# Designing a nanobody against an acyl carrier protein

The surface that this nanobody covers is made of short stretches of helix and the loops beside them. It belongs to an acyl carrier protein from Actinomycetes, and it mixes exposed hydrophobic side chains, including a tyrosine, with acidic residues and backbone groups available for hydrogen bonding.

Target sequence: MSTEPTEAPARDEVESTVHRLLAEILYVEPEEVDLETGFIDLGLDSILAVEYVAQLKSELGVSETIEELHDLGTPRALVDHILAESAAA

Starting nanobody: QVQLQESGGGLVQPGGSLRLSCAASGSTISGQRAGWYRQAPGKQREPVAISADGREGRYAEPVKGRFTISRDNAQNKVYLQMNSLKPEDTAVYYCWLFRLKTSERSWGQGTQVTVSS

Predicted complex (target, then binder):
Amino acid sequence: MSTEPTEAPARDEVESTVHRLLAEILYVEPEEVDLETGFIDLGLDSILAVEYVAQLKSELGVSETIEELHDLGTPRALVDHILAESAAA
Amino acid sequence: QVQLQESGGGLVQPGGSLRLSCAASGSTISGQRAGWYRQAPGKQREPVAISADGREGRYAEPVKGRFTISRDNAQNKVYLQMNSLKPEDTAVYYCWLFRLKTSERSWGQGTQVTVSS
Repeated sequence: MSTEPTEAPARDEVESTVHRLLAEILYVEPEEVDLETGFIDLGLDSILAVEYVAQLKSELGVSETIEELHDLGTPRALVDHILAESAAA
Repeated sequence: QVQLQESGGGLVQPGGSLRLSCAASGSTISGQRAGWYRQAPGKQREPVAISADGREGRYAEPVKGRFTISRDNAQNKVYLQMNSLKPEDTAVYYCWLFRLKTSERSWGQGTQVTVSS
């Protein structure tokens, strides 16, 4: 949707957005993406990772780098990191 | 078990063209991401192109506009058309297939592409 929240996003919103965008980038159904599965094991190579980072910035306003995705390892860790950063702000 | 066999590599002059083929067995490529990586001597394997059903091919910056990936799901093959080849394209080119259900990326044995005068 086009409306941005005025406060930090809720866990459910962050989680569903991270999940949906990943499924879209990977060209698979959301049910095929397990948030506990590593980005490498999901097949998110660097070409696709560039697009994913751009979509995360567009929809969640976050500025994660490809290196940070690699360090976090899983979509679950990414969700937790986004929420932790928004809470510290 | 998935097996991938590349062909079409060789020696070509700068500015020339080659078409690589990748024949898959043991799994359909339909509905799966497939693509090409390359590895030059002493370097890490790097992505070249990605094919997914229903989408335009995706390319690494160094090859955009010169390389075209395509697929033939009925013949279970992936292709890489390489035009305007440069010496820096010299590498072993590896076909890959990614199967999300098993989180497996399968690799071929590679085909040598050498661009030299």

Residues are numbered sequentially along each chain, without an antibody numbering scheme. In the starting design, all three of the binder's variable loops, the CDRs, reach the target. Arg33 of CDR1 meets the target's backbone, CDR2 covers target Tyr27, Ile47, Leu48 and Glu51, and CDR3 lies across target Val28, Asp41, Leu42 and Gly43.

Every structure and binding outcome here is a computed prediction, and none is a measurement. Each trial alters the best design so far and is compared with it.

## The target's backbone and the patch around its Val28

Trial 1 puts asparagine in place of the binder's Arg33, and predicted binding is far weaker. The arginine hydrogen-bonds to the backbone of target Leu26, Leu42 and Gly43 while resting against Leu26, Gly43 and Leu48. With asparagine, no reliable bound arrangement emerges. Asparagine can also donate hydrogen bonds, but it is probably too short to bridge these separate stretches of backbone.

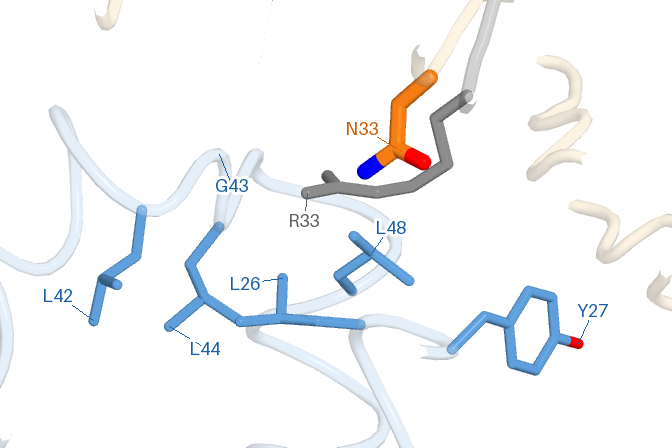
Asparagine in place of Arg33, near target Leu26, Leu42, Gly43 and Leu48, with the old side chain gray, the new one orange and the target's residues blue. Only one of the repeated predictions is pictured each time, with dashes for its possible hydrogen bonds; the description keeps to bonds found in a majority of the models.

Trial 2 combines isoleucine in place of Leu100 with valine in place of Thr102, both in CDR3, and the pair is predicted to improve binding. Ile100 keeps the leucine's contacts with target Val28 and Leu42 and also reaches Glu32, as the binder's Lys101 now does. Residue 102 has no lasting target contact before or after. Both new side chains branch close to the backbone and could influence the loop's shape, but this trial cannot divide the credit. Both substitutions are carried forward.

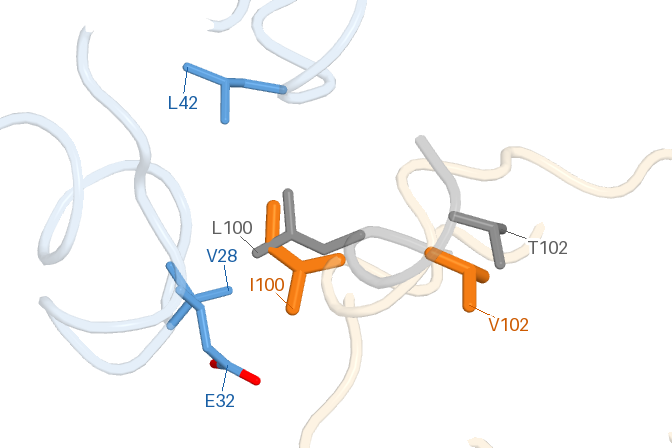
Isoleucine in place of Leu100 and valine in place of Thr102, with target Val28, Glu32 and Leu42.

## Around the target's Tyr27 and Asp45

In trial 3, tyrosine in place of Arg55 in CDR2 leaves predicted affinity about the same. Either side chain lies against target Tyr27. An aromatic ring and arginine's flat guanidinium group can both cover a tyrosine, which may explain the even exchange in this design. Arg55 is retained.

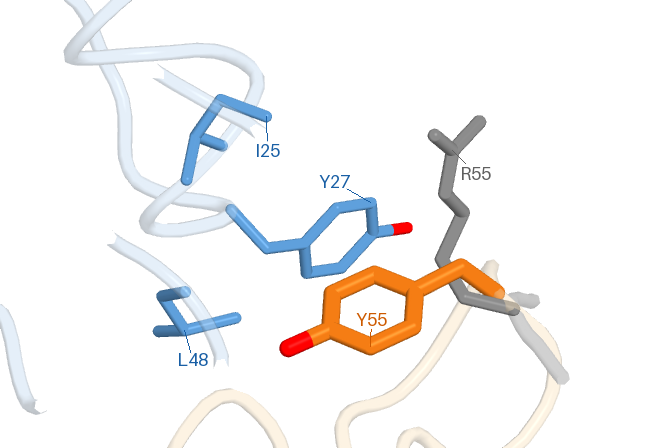
Tyrosine in place of Arg55, with target Ile25, Tyr27 and Leu48.

Trial 4 places glutamine in place of Arg105 in CDR3, and predicted affinity decreases sharply. The arginine only grazes target Gly43 and Asp45, yet the variant cannot be positioned on the target with confidence. Such slight contact does not explain the loss. A positive charge may help at a distance on this acidic surface, or the side chain may support the loop.

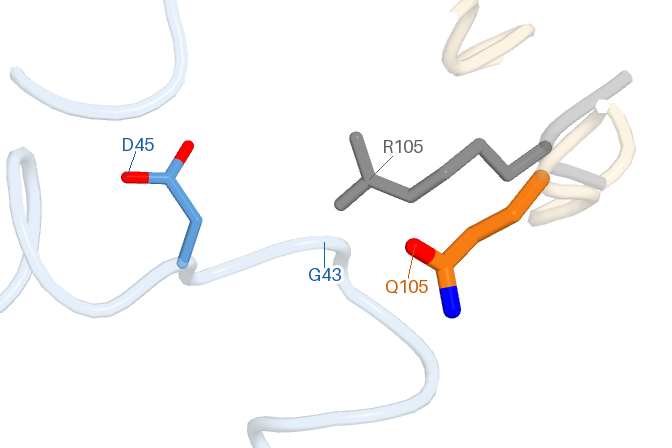
Glutamine in place of Arg105, with target Gly43 and Asp45.

Trial 5 makes two CDR2 substitutions, phenylalanine in place of Arg55 and isoleucine in place of Arg58, and predicted binding is much weaker. Beforehand, Arg55 rests on target Tyr27, while Arg58 hydrogen-bonds to that tyrosine and forms a salt bridge with target Glu51. The variant yields no dependable complex. Since position 55 has already tolerated an aromatic ring, suspicion falls on the loss of Arg58, although removing both charges together could also be responsible.

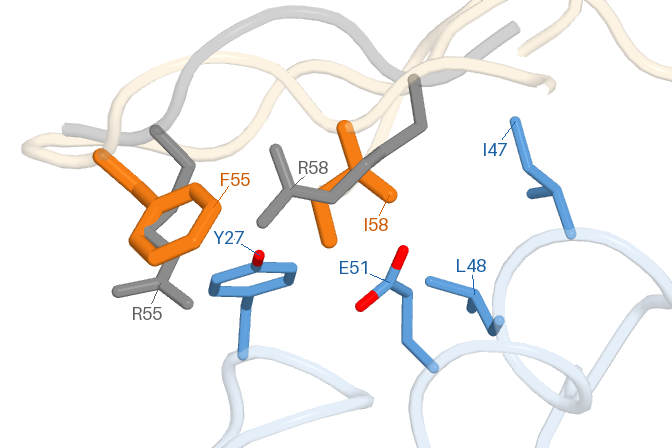
Phenylalanine in place of Arg55 and isoleucine in place of Arg58, with target Tyr27, Ile47, Leu48 and Glu51.

Arginine in place of the binder's Trp96, in trial 6, is predicted to impair binding severely. The tryptophan sits at the base of CDR3 and just brushes target Asp45. Arginine might seem a natural partner for that aspartate, but the variant has no well-defined binding position. The large ring may serve a structural role within the nanobody that a flexible, charged side chain cannot fill.

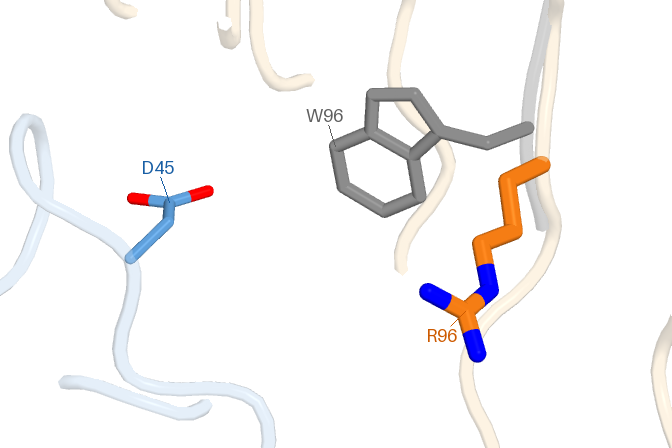
Arginine in place of Trp96, with target Asp45.

## The binder's periphery and the hydrophobic contacts

With valine in place of Gly31 in CDR1, trial 7 gives weaker predicted binding. Neither residue touches the target consistently, but the binder's Lys101 loses its contact with target Glu32. The effect looks indirect: glycine permits backbone angles and close packing that valine resists, so the substitution may disturb the neighbouring loops.

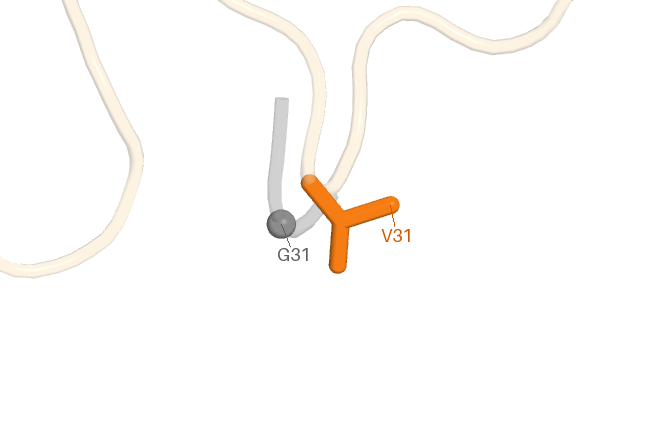
Valine in place of Gly31, with no target residue near enough to be drawn.

Trial 8 has glycine in place of Ile50 in CDR2, and predicted affinity decreases greatly. The isoleucine nestles against target Ile47 and Leu48, matching hydrocarbon with hydrocarbon on a helix. Without its side chain, the binder's placement becomes uncertain. Glycine probably leaves a gap over this patch and may also loosen the binder's backbone.

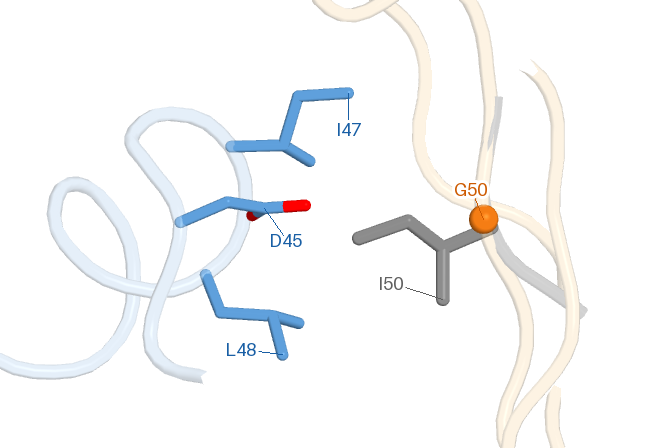
Glycine in place of Ile50, laid onto the earlier design's pose, with target Asp45, Ile47 and Leu48.

Trial 9 restores leucine in place of the binder's Ile100, with essentially no change in predicted binding. Leucine touches the same target residues, Val28, Glu32 and Leu42, although binder Arg33 loses contact with target Leu48 and binder Lys101 with target Glu32. Either isomer seems to suit the site. Because this variant still has Val102, it suggests that the valine contributed to the gain in trial 2, by a route the contacts do not reveal. Ile100 stays.

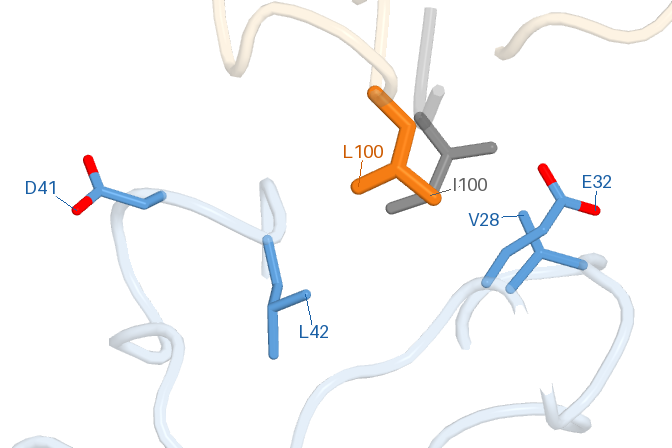
Leucine in place of Ile100, with target Val28, Glu32, Asp41 and Leu42.

In trial 10, lysine in place of Tyr59 in CDR2 makes predicted binding far weaker. The tyrosine has only a glancing contact with target Ile47, and the lysine variant gives no trustworthy structure of the complex. Direct contacts offer little explanation, but the ring may help hold this part of the nanobody in shape.

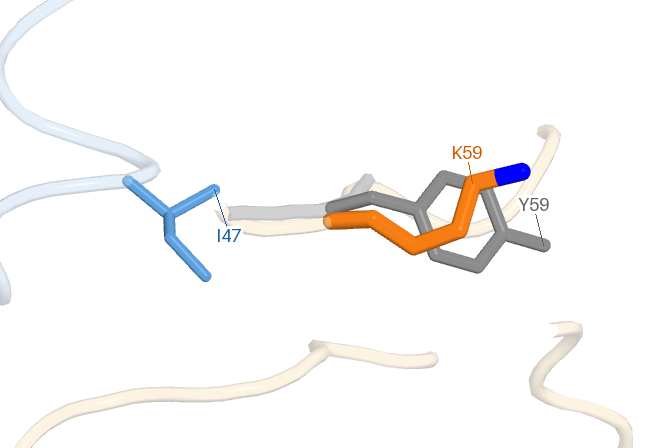
Lysine in place of Tyr59, with target Ile47.

## Charged side chains facing the target's Glu51 and backbone

Trial 11 puts lysine in place of the binder's Arg58, and predicted affinity holds roughly steady. Lysine preserves the salt bridge with target Glu51. It gives up the hydrogen bond to target Tyr27 but lies against that ring and Leu48. Together with trial 5, this suggests that a positive charge able to reach Glu51 is the important feature. The best design so far keeps its arginine.

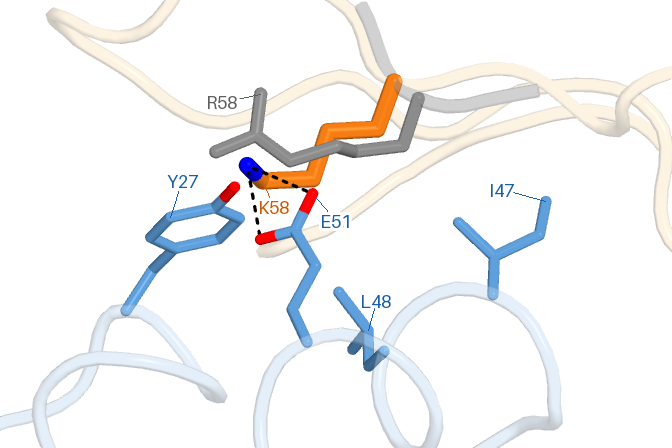
Lysine in place of Arg58, with target Tyr27, Leu48 and Glu51.

Trial 12 puts lysine in place of the binder's Arg33, and predicted affinity decreases steeply. At this stage the arginine hydrogen-bonds to the backbone of target Leu26, Leu42 and Gly43 and touches Tyr27 and Leu48. Lysine, like asparagine earlier, produces no convincing bound structure. Charge alone therefore seems insufficient here. The broad guanidinium group can probably span backbone oxygens that lysine's compact amino group cannot reach together.

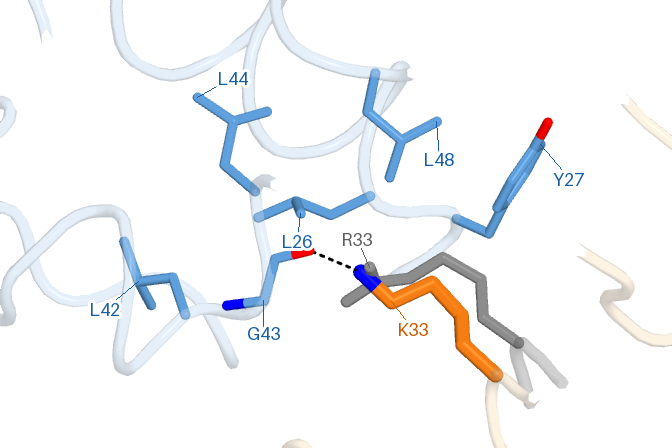
Lysine in place of Arg33, with target Leu26, Tyr27, Leu42, Gly43 and Leu48.

## CDR3 at the target's Asp41, and CDR2 at its Tyr27

Trial 13 introduces isoleucine in place of Ser103 in CDR3, and predicted binding is stronger. Serine touches target Asp41, whereas isoleucine extends to Thr37 as well. Elsewhere, the binder's framework Pro47 gains contact with target Asp45, while binder Ile100 and Lys101 lose target Leu42 and Glu32, respectively. The larger nonpolar side chain plausibly covers more of this edge of the site. Ile103 is carried forward.

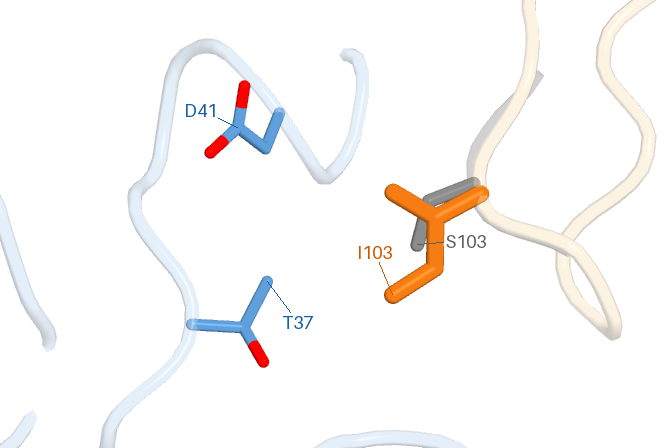
Isoleucine in place of Ser103, with target Thr37 and Asp41.

With tryptophan in place of Ala52 in CDR2, in trial 14, predicted affinity increases. Alanine touches only target Tyr27. Tryptophan lies against both Tyr27 and Leu48 and hydrogen-bonds to the backbone of target Leu26. Its indole offers a wide nonpolar face and an NH donor, which seems to suit a hydrophobic patch bordered by exposed backbone.

The neighbours adjust too. Binder Gly54 gains a backbone hydrogen bond to target Tyr27, and binder Arg55 gains one to the backbone of target Ile25. Binder Arg33 releases target Leu26 and Tyr27 and settles against Gly43, so the tryptophan effectively takes over its bond to Leu26. Trp52 joins the best design so far.

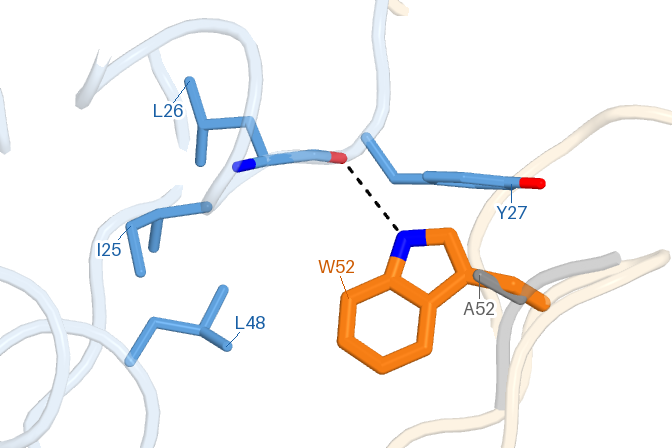
Tryptophan in place of Ala52, with target Ile25, Leu26, Tyr27 and Leu48.

Valine in place of the binder's Ile103, in trial 15, makes little difference to predicted binding. In the design with Trp52, the isoleucine's steady contact is with target Asp41 alone, and valine preserves it. The extra carbon of isoleucine appears dispensable, but with no gain from removing it, Ile103 remains.

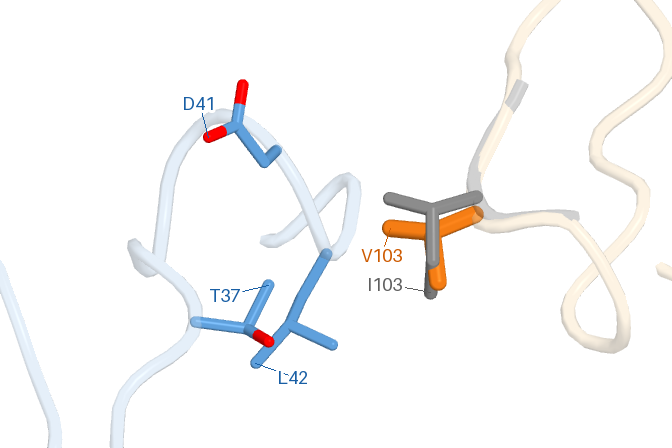
Valine in place of Ile103, with target Thr37, Asp41 and Leu42.

Trial 16 again puts tyrosine in place of the binder's Arg55, and the substitution is predicted to impair binding greatly. The arginine now hydrogen-bonds to the backbone of target Glu24 and Ile25. Tyrosine still rests on target Tyr27 but lacks those bonds, and binder Gly54 also loses its bond to Tyr27. A new contact between binder Phe98 and target Gly43 evidently does not compensate. The same substitution is neutral in trial 3, so Trp52 seems to have given Arg55 a new role. Tolerance seen in one design need not survive a change next door.

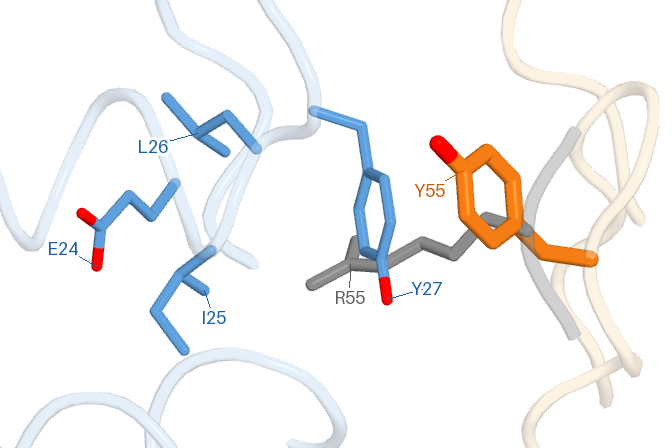
Tyrosine in place of Arg55, with target Glu24, Ile25, Leu26 and Tyr27.

## The CDR3 edge of the interface

In trial 17, tyrosine in place of the binder's Ile100 gives weaker predicted binding. Both side chains touch target Val28 and Glu32, so the contacts alone do not explain the difference. Given that leucine is tolerated, the site may fit a medium aliphatic side chain better than a long, rigid ring with a polar tip.

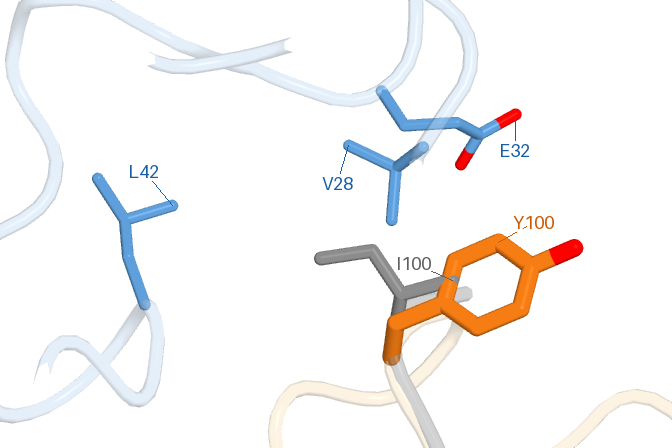
Tyrosine in place of Ile100, with target Val28, Glu32 and Leu42.

Trial 18 pairs glutamate in place of Asp53 in CDR2 with tyrosine in place of Ile103 in CDR3, and predicted affinity decreases. Residue 53 only skims target Tyr27 in either form. Tyr103 leaves target Asp41 for Thr37 and Leu42 and hydrogen-bonds to the backbone of Glu32 and Asp34. Binder Phe98 gains target Gly43, while binder Pro47 loses target Asp45. Neither substitution is tested alone, so the cause stays open, but new hydrogen bonds clearly do not guarantee a better prediction.

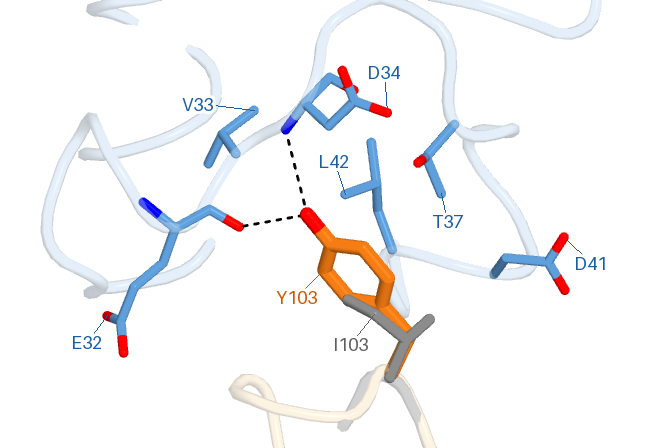
Tyrosine in place of Ile103, with target Glu32, Asp34, Thr37, Asp41 and Leu42.

Trial 19 has leucine in place of the binder's Ile103, and predicted binding is about the same. Leucine trades target Asp41 for Thr37 and Leu42, while binder Phe98 exchanges target Asp41 for Gly43. This edge appears to accept aliphatic side chains in several comparable arrangements. Ile103 is kept.

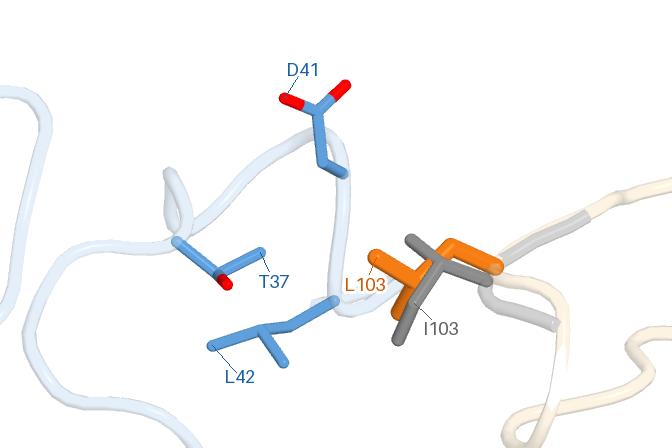
Leucine in place of Ile103, with target Thr37, Asp41 and Leu42.

## The interface as a whole

The best design overall comes from trial 14. It differs from the start by Trp52, Ile100, Val102 and Ile103, its predicted binding is far stronger, and its interface is modelled with confidence.

Final nanobody: QVQLQESGGGLVQPGGSLRLSCAASGSTISGQRAGWYRQAPGKQREPVAISWDGREGRYAEPVKGRFTISRDNAQNKVYLQMNSLKPEDTAVYYCWLFRIKVIERSWGQGTQVTVSS

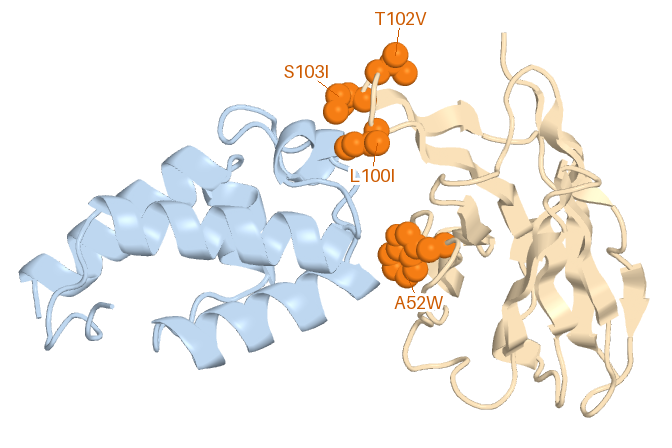
The final complex, with the target pale blue, the binder pale orange and the side chains that differ from the start as orange spheres.

The predictions favor a binder that covers this target's hydrophobic side chains while hydrogen-bonding to the backbone beside them. That means arginine at binder position 33 for the backbone of target Leu42 and Gly43, and tryptophan at 52 for target Leu26, Tyr27 and Leu48. Once that tryptophan is present, they also favor arginine at 55 for the backbone of target Glu24 and Ile25. At binder position 58, either arginine or lysine supplies the charge facing target Glu51.

For packing, the predictions favor keeping binder Ile50 over target Ile47 and Leu48, with isoleucine or leucine at binder position 100 and isoleucine, valine or leucine at 103. The binder's Val102 may help indirectly. Its Pro47, Ala60 and Phe98 also touch the target, although no substitution tests them.

The predictions argue against asparagine or lysine at binder position 33, glycine at 50, tyrosine at 100, and nonpolar residues at 55 and 58 together. They also favor leaving the binder's Gly31, Tyr59, Trp96 and Arg105 alone: these residues touch the target little or not at all, yet the substitution tried at each weakens predicted binding.